# Fitting an antibody to a copper ion binding protein

The surface this antibody covers lies mostly on two helices of a copper ion binding protein from Clostridiaceae, together with a neighboring loop and strand. It is largely polar, with many glutamates and aspartates and a little arginine among them.

Target sequence: MKKMIVIEGMSCNHCTGRVERALSELDGVVVESVSVDKKNAVIKLEKEIDESVIRQTVDDAGYDVMEIREI

Starting antibody Fv: VH: QVQLVQSGAEVKKPGASVKVSCKASGYNFTTKDLNWMRQAPGQGLEWMGWILPRSGDTTYADKFQGRVTFTLDTSISTAYMELSRLRSDDTAVYYCARFRPPPNTIYTPISIWGQGTLVTVSS VL: DVVMTQSPLSLPVTLGQPASISCRSSQSLVKRYRPTKLHWYLQKPGQSPQLLIYLVSNRASGVPDRFSGSGSGTDFTLKISRVEAEDVGVYYCMQSLSFTETFGQGTKLEIK

Predicted structure:
Amino acid sequence: MKKMIVIEGMSCNHCTGRVERALSELDGVVVESVSVDKKNAVIKLEKEIDESVIRQTVDDAGYDVMEIREI
Amino acid sequence: QVQLVQSGAEVKKPGASVKVSCKASGYNFTTKDLNWMRQAPGQGLEWMGWILPRSGDTTYADKFQGRVTFTLDTSISTAYMELSRLRSDDTAVYYCARFRPPPNTIYTPISIWGQGTLVTVSS
Amino acid sequence: DVVMTQSPLSLPVTLGQPASISCRSSQSLVKRYRPTKLHWYLQKPGQSPQLLIYLVSNRASGVPDRFSGSGSGTDFTLKISRVEAEDVGVYYCMQSLSFTETFGQGTKLEIK
Repeated sequence: MKKMIVIEGMSCNHCTGRVERALSELDGVVVESVSVDKKNAVIKLEKEIDESVIRQTVDDAGYDVMEIREI
Repeated sequence: QVQLVQSGAEVKKPGASVKVSCKASGYNFTTKDLNWMRQAPGQGLEWMGWILPRSGDTTYADKFQGRVTFTLDTSISTAYMELSRLRSDDTAVYYCARFRPPPNTIYTPISIWGQGTLVTVSS
Repeated sequence: DVVMTQSPLSLPVTLGQPASISCRSSQSLVKRYRPTKLHWYLQKPGQSPQLLIYLVSNRASGVPDRFSGSGSGTDFTLKISRVEAEDVGVYYCMQSLSFTETFGQGTKLEIK
């Protein structure tokens, strides 16, 4: 299952590396992309994960989750 | 079986460079970060930095900034650490490591280590 | 930049007696609603480090229950209720809260 995470506050490549690493620490999460231009991250879920954990992970990295949608 | 297998021991002269390899197997190499550490003889573990194999992004510890470079060859699932302008206090065992999920959590501490590579810098 | 300070750095212990190792961080490791990313590693003589305790208090797979971790904020403790010969080695705390990882200096546990 793939999810798109719409993120505000990413302004540079340093920001994308922080988001990518934070998400990759979650078991069962494969980061497919993190884009400043598209203001999102795309992840593949290999196991069920509560969306609140995804939101908290991105928030903890310093960025705001606006929406999470299945794609 | 998740494994990290490192290149063999090296002897270098001061001022030279060394490149240590770390070959991954048993998982998708591009899905998790890879960390590098070192340990001088009789001393503690020292984190050198990380690389994100998917994006190629790196973070280096301040102490090594400007002397260390992490690179990848994803076609053979191998990471490299190159340390330049070697001096005698760079003599250490160098480790690559990645995290593996423990049971009952979704957070993954570093738990899989390579066997280590001794680099000796002597004149 | 988070500095991790361990004490003691050398810990001689009599077999069967308890041992305690302290780790203090230069900044609080607490995040509200998130687990504290403070881990303990054991490096036995001649081996690579191995995960012992993760997220303050959780034992890694195969770690005996005589090992326990506790703490919050800036102060963390690893305890061994009864030291055995196989426990010899160097113990490290490590934090992974920031975008960098840092280890304590290590505590060498040895049987006296």

Numbering runs sequentially along each chain and follows no antibody scheme. Antibody residues are marked heavy or light. All structures and outcomes here come from computation, and none has been measured in an experiment.

At the start, heavy D33 and light E101 form salt bridges with target R21, heavy R54 pairs with target E20, and the light CDR1 loop reaches target E25 and D60. Each round is compared with the reference, the best design so far.

## Light CDR1 and heavy CDR3 and CDR1

Problem 1. Light R34 hydrogen-bonds to target T57. What does light R34->G do?

Solution. It is predicted to stabilize the complex and enters the reference. The glycine backbone hydrogen-bonds to target D60, light K31 bonds to the backbone of that aspartate, and light Y33 meets target D59, although heavy CDR3 gives up contacts with target E25 and L26. Removing the long side chain may let the light loop settle against the helix.

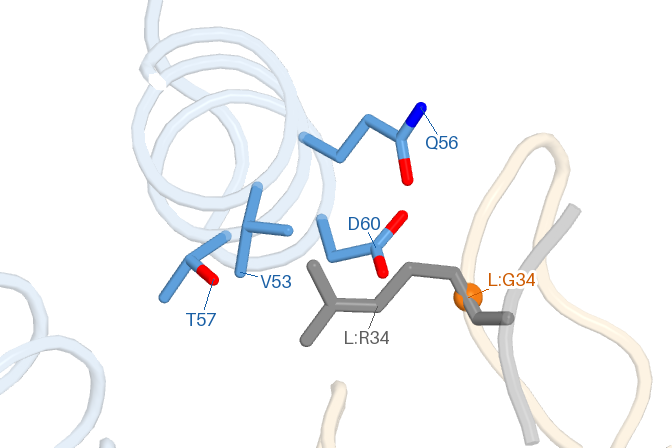
Light R34->G, with the old side chain gray, the new residue orange and target V53, Q56, T57 and D60 blue. Throughout, dashed lines are the polar contacts of just the one model drawn; the text goes by what most predictions agree on, which may be fewer bonds.

Problem 2. Heavy T108 now has no lasting contact with the target. Does heavy T108->S matter?

Solution. Predicted binding is improved, and the change is kept. Serine has no lasting contact in this model either, so the contacts leave the gain unexplained.

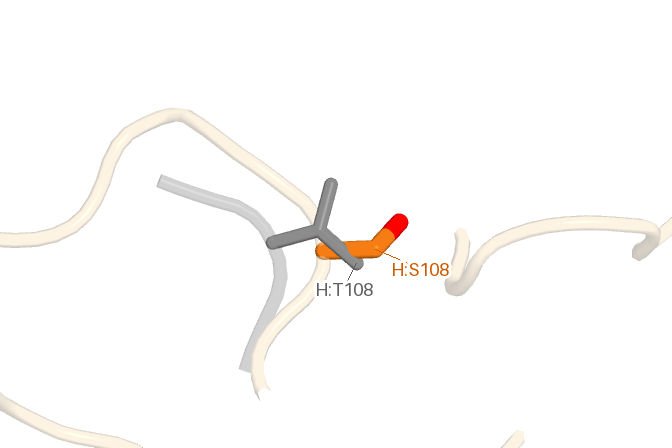
Heavy T108->S, with no target residue near enough to draw.

Problem 3. Heavy K32 hydrogen-bonds to the backbone of target S24. What follows from heavy K32->V?

Solution. The predicted effect is strongly negative, and lysine stays. The variant cannot be placed reliably on the target. Valine has neither the reach nor the amino group needed for that bond, which may account for the loss.

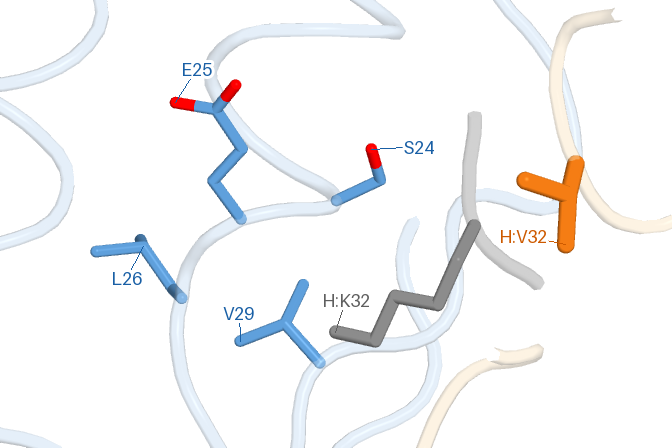
Heavy K32->V beside target S24, E25, L26 and V29.

Problem 4. In the current reference, light G34 only grazes target Q56 and D60. How does the reversal, light G34->R, fare?

Solution. Predicted binding is reduced, so glycine remains. Arginine gains a salt bridge with target D60, but light Y33 loses its contact with target D59 and its backbone bond to target D60. The charge pair seems to be worth less than the loop's close fit.

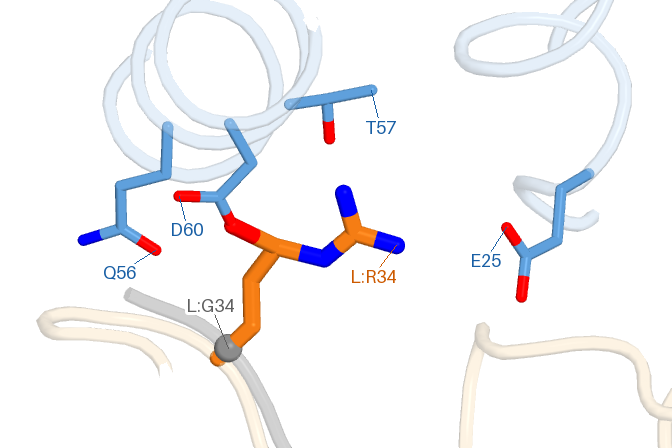
Light G34->R with target E25, Q56, T57 and D60.

## The heavy chain around the target's first helix

Problem 5. Heavy R54 lies against target E20 and E32, forming a salt bridge with the former and bonding to the backbone of the latter. What happens with heavy R54->W?

Solution. The change is predicted to destabilize the complex greatly and is dropped. Tryptophan rests on target E20 and S24 but makes neither polar link, and light E101 ends up near the like-charged target E25. This acidic patch probably needs a positive hydrogen-bond donor.

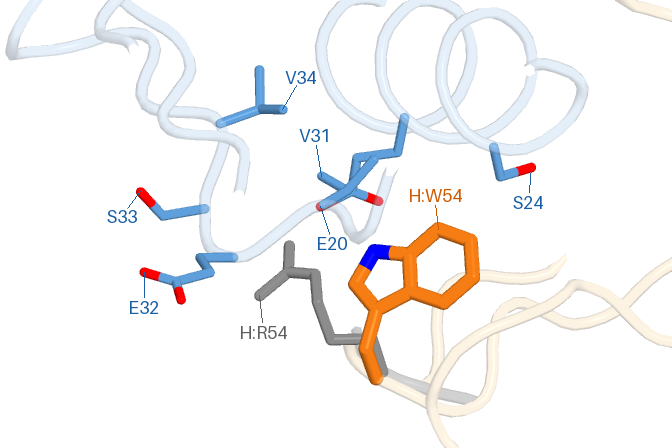
Heavy R54->W among target residues including E20, S24 and E32.

Problem 6. Heavy L52 nestles against target G17, E20 and R21, while heavy R100 touches the like-charged target R21. What do heavy L52->F and heavy R100->P do together?

Solution. Predicted binding is sharply reduced, and the reference stands. No dependable arrangement of the complex emerges. The ring might crowd the helix or the proline might distort its loop, but this round cannot separate them.

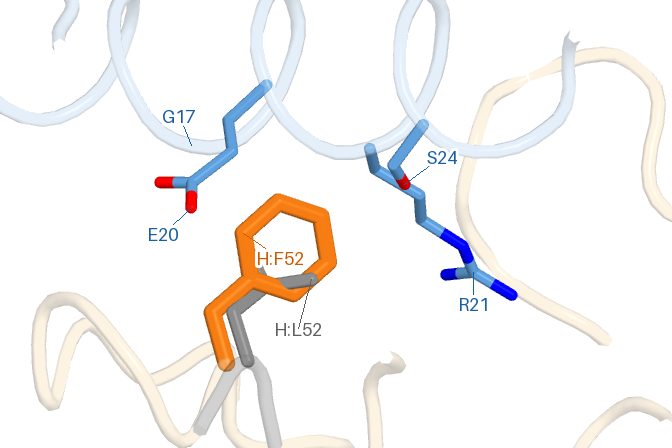
Heavy L52->F with target G17, E20, R21 and S24.

Problem 7. Heavy K32 bonds to the backbone of target S24. What is the effect of a small polar residue, heavy K32->S?

Solution. The predicted effect is strongly negative, so lysine is retained. The modelled placement is too uncertain to give contacts. Since both valine and serine fall short, lysine's length or charge probably matters more than polarity alone.

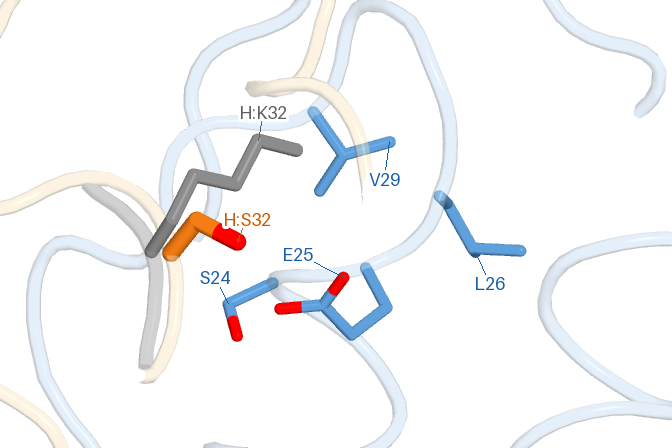
Heavy K32->S, laid onto the earlier design's pose, with target S24, E25, L26 and V29.

Problem 8. Neither heavy L34 nor heavy F99 consistently touches the target in the reference. What comes of heavy L34->I with heavy F99->P?

Solution. Predicted binding is greatly improved, and both changes join the reference. Neither new residue makes a lasting contact, but heavy W50 now meets target G17 and heavy S108 leans on target E25, while light F99 leaves target A61. The pair may act indirectly by reshaping the loop bases, and neither change can be credited alone.

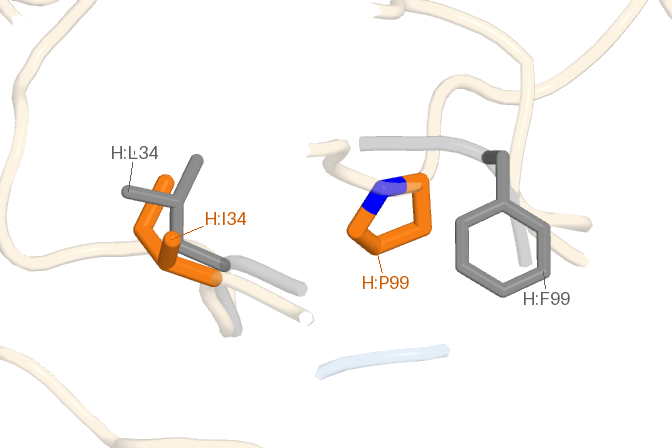
Heavy F99->P and heavy L34->I, with no target residue near enough to draw.

Problem 9. Heavy R54 still links target E20 and E32, and heavy T58 has no regular target partner. How does heavy R54->W with heavy T58->I compare?

Solution. The pair is predicted to destabilize the complex and is set aside. Tryptophan touches target E20, S24 and V31, while isoleucine finds no partner. As in round 5, losing arginine's polar links is the likely cost, though the isoleucine's share is unknown.

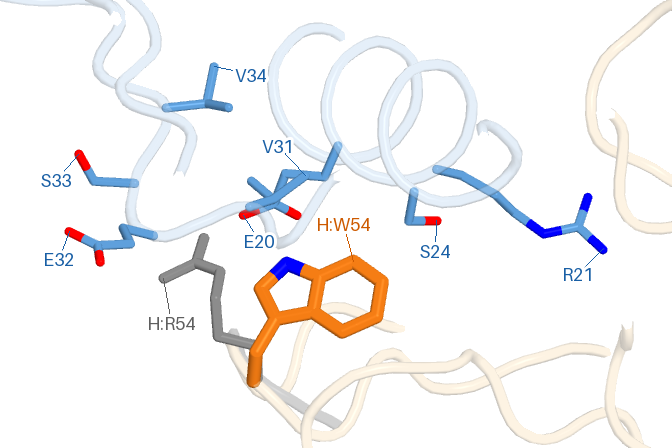
Heavy R54->W near target residues including E20, S24, V31 and E32.

Problem 10. Heavy S108 sits against target E25, bonding to its backbone through both main chain and side chain. What does heavy S108->N do?

Solution. Predicted binding is much reduced, and serine stays. Asparagine keeps the contact and the main-chain bond but loses the side-chain bond, and light Y33 no longer rests on target D60. A small hydroxyl appears to fit here better than a longer amide.

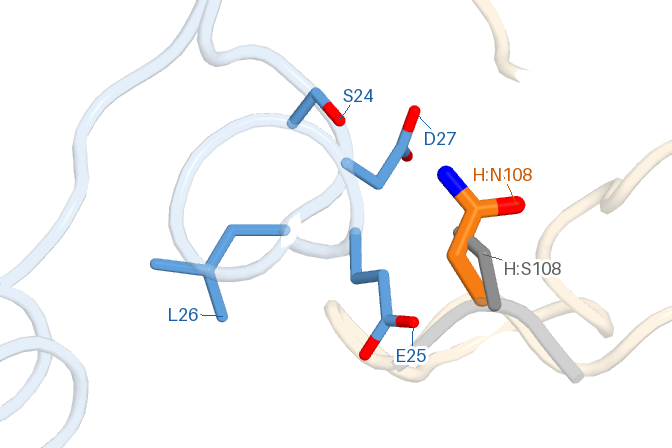
Heavy S108->N with target S24, E25, L26 and D27.

Problem 11. Heavy R54 pairs with target E20 and bonds to the backbone of target E32. What results from heavy R54->H?

Solution. The predicted effect is large and negative, leaving the reference intact. Histidine merely touches target E32. Shorter and mostly uncharged, it loses the same polar links as tryptophan, which suggests that the site rewards arginine's charge and reach.

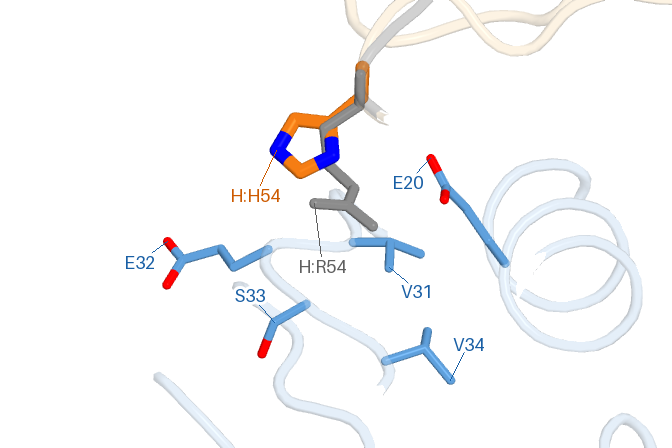
Heavy R54->H with target E20, V31, E32, S33 and V34.

Problem 12. Heavy W50 covers target G17 and R21. How does heavy W50->D turn out?

Solution. It is predicted to destabilize the complex severely and is discarded. The aspartate forms a salt bridge with target R21, which also engages heavy D57 and T59 but loses heavy D33 and N35. Heavy L52 also parts from target G17. The broad tryptophan ring probably holds the target arginine within its original polar network.

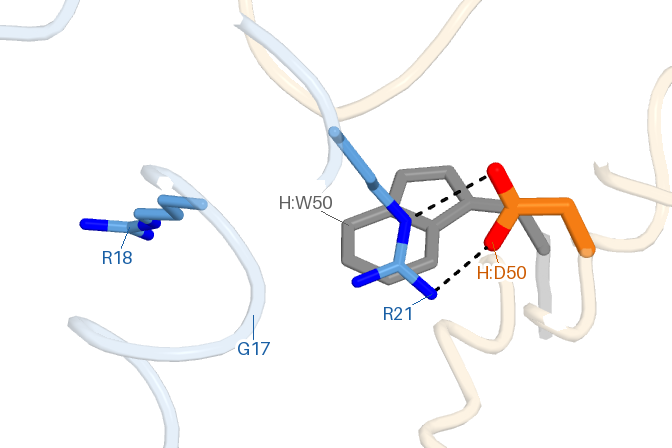
Heavy W50->D with target G17, R18 and R21.

## Heavy CDR3 and the flanking loops

Problem 13. Heavy P101 rests against target D27, which heavy T105 only brushes. What do heavy P101->D and heavy T105->V bring?

Solution. Predicted binding is greatly reduced, and neither is kept. The model gives no trustworthy placement. Repulsion between the new aspartate and target D27 is plausible, as is a loss of proline's rigidity, but this pair alone cannot assign the cause.

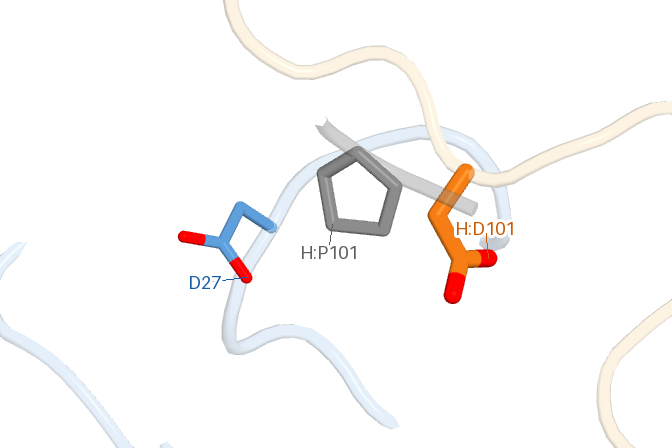
Heavy P101->D beside target D27.

Problem 14. Heavy T105 has only that glancing contact with target D27. What does heavy T105->V do alone?

Solution. Predicted binding is essentially unchanged, and the reference keeps threonine. Valine likewise just brushes target D27, so the hydroxyl seems dispensable. This points to heavy P101->D as the likely cause in round 13.

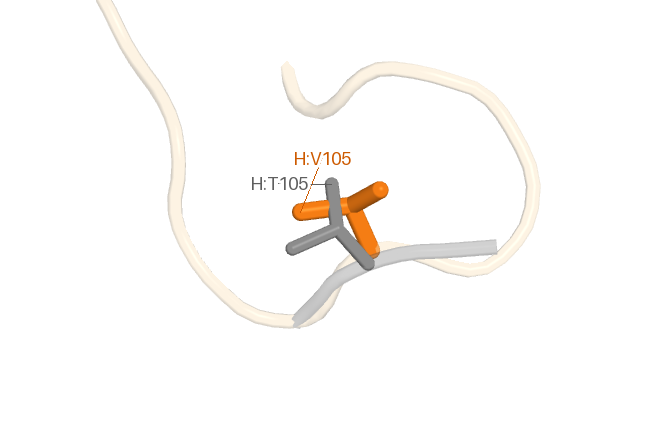
Heavy T105->V, with no target residue near enough to draw.

Problem 15. Heavy S108 bonds to the backbone of target E25, and the backbone of light G34 bonds to target D60. What follows from heavy S108->T with light G34->R?

Solution. The predicted effect is strongly negative, so the reference holds. Threonine keeps the bonds and also touches target D27, while arginine engages target T57 and D60. However, light R32 loses its salt bridge with target D59, and light Y33 its backbone bond to target D60. A disturbed light loop may contribute, as in round 4.

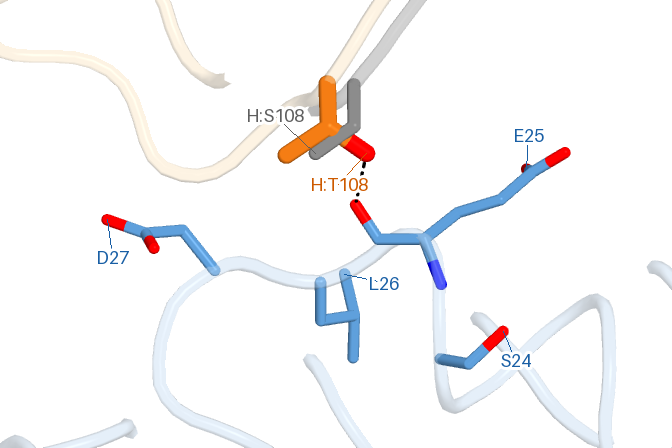
Heavy S108->T with target S24, E25, L26 and D27.

Problem 16. Heavy D57 touches target G17 and lies near the like-charged target E20, while heavy P109 has no persistent contact. What about heavy D57->Y with heavy P109->I?

Solution. The predicted effect is roughly neutral, and the pair is not adopted. Tyrosine meets target N13 and G17 and hydrogen-bonds to target T16, while isoleucine gains no partner. Heavy N35 loses its bond to target R21 and heavy W50 its contact with target G17, so gains and losses may cancel.

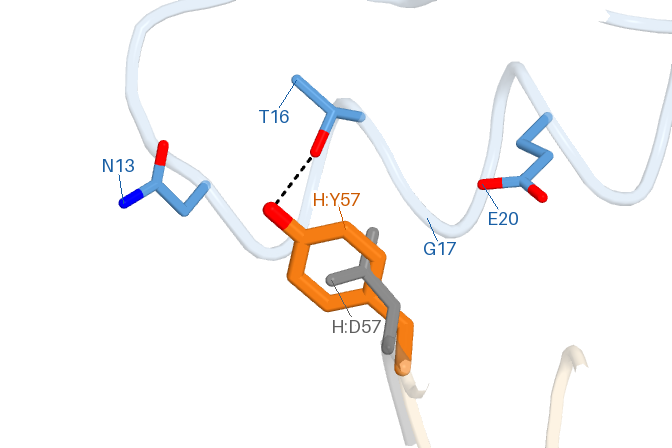
Heavy D57->Y with target N13, T16, G17 and E20.

Problem 17. Heavy L52 contacts target G17, E20 and R21. Light R32 has a salt bridge with target D59 and a backbone bond to target D60. How do heavy L52->F and light R32->Y fare?

Solution. Together they are predicted to destabilize the complex greatly, and both are dropped. Phenylalanine trades target G17 for S24, and tyrosine keeps the backbone bond but loses the salt bridge. Either extra bulk or lost charge could be responsible.

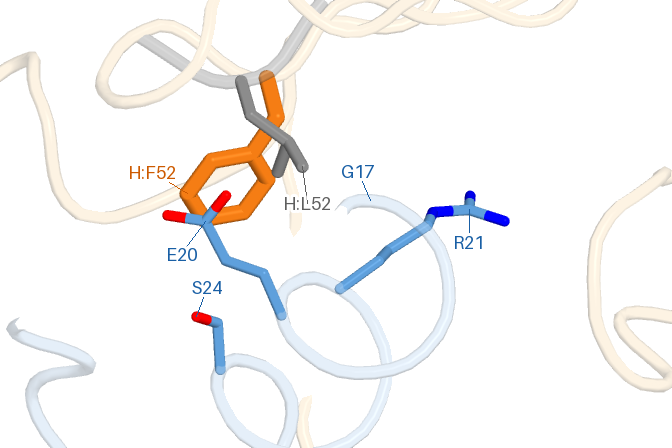
Heavy L52->F against target G17, E20, R21 and S24.

Problem 18. Heavy S108 lies against target E25 and bonds to its backbone. What does heavy S108->T do by itself?

Solution. Predicted binding is reduced, and serine remains. Threonine preserves the bonds and adds a contact with target D27, so no lost contact explains the result. Given round 2 and the asparagine variant, anything larger than serine may fit less easily.

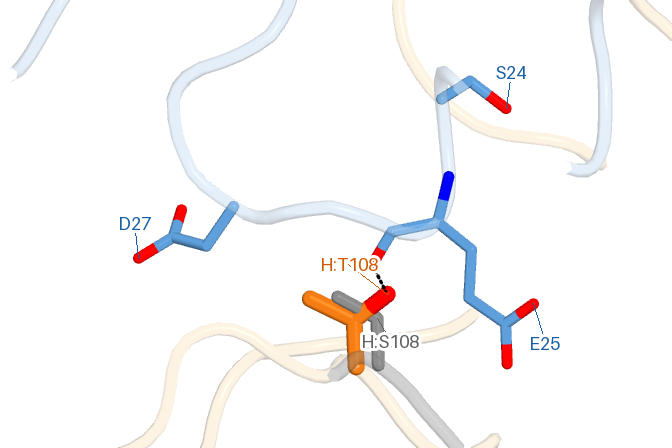
Heavy S108->T with target S24, E25 and D27.

## The whole interface

The best design is the reference from round 8, carrying light R34->G and heavy T108->S, L34->I and F99->P. Its predicted binding is greatly improved over the start, and its interface is modelled with confidence.

Final sequence: VH: QVQLVQSGAEVKKPGASVKVSCKASGYNFTTKDINWMRQAPGQGLEWMGWILPRSGDTTYADKFQGRVTFTLDTSISTAYMELSRLRSDDTAVYYCARPRPPPNTIYSPISIWGQGTLVTVSS VL: DVVMTQSPLSLPVTLGQPASISCRSSQSLVKRYGPTKLHWYLQKPGQSPQLLIYLVSNRASGVPDRFSGSGSGTDFTLKISRVEAEDVGVYYCMQSLSFTETFGQGTKLEIK

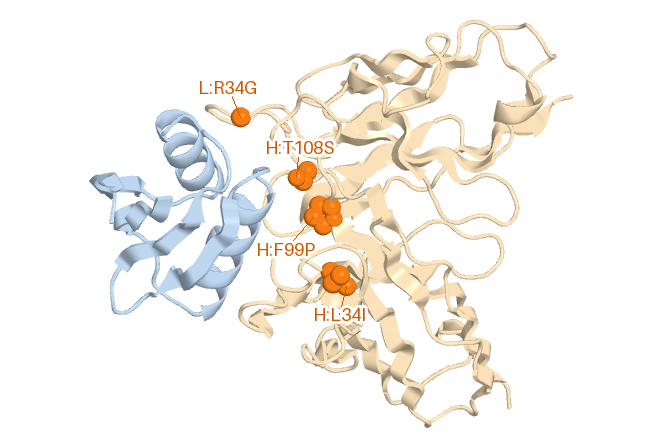
The whole final complex, with the target pale blue, the antibody pale orange and the side chains that differ from the start as orange spheres.

The predictions favor a binder that surrounds target R21 with acids at heavy D33 and light E101, an amide at heavy N35, a broad ring at heavy W50 and an aliphatic side chain at heavy L52. They also favor long, positive side chains at heavy R54, for target E20 and the E32 backbone, and at heavy K32, for the backbone of target S24.

Where backbones come close, small residues do best: serine at heavy 108 beside target E25, and glycine at light 34, which appears to help its loop engage target D59 and D60. Heavy I34 and P99 are favored as a pair, probably for loop shape.

The changes to avoid are rings at heavy 54, short side chains at heavy 32, added bulk at heavy 108 or light 34, and aspartate at heavy 50 or, probably, heavy 101. Phenylalanine at heavy 52 is suspect, though never tested alone. On this surface, a new salt bridge is not expected to improve binding if it displaces the contacts around it.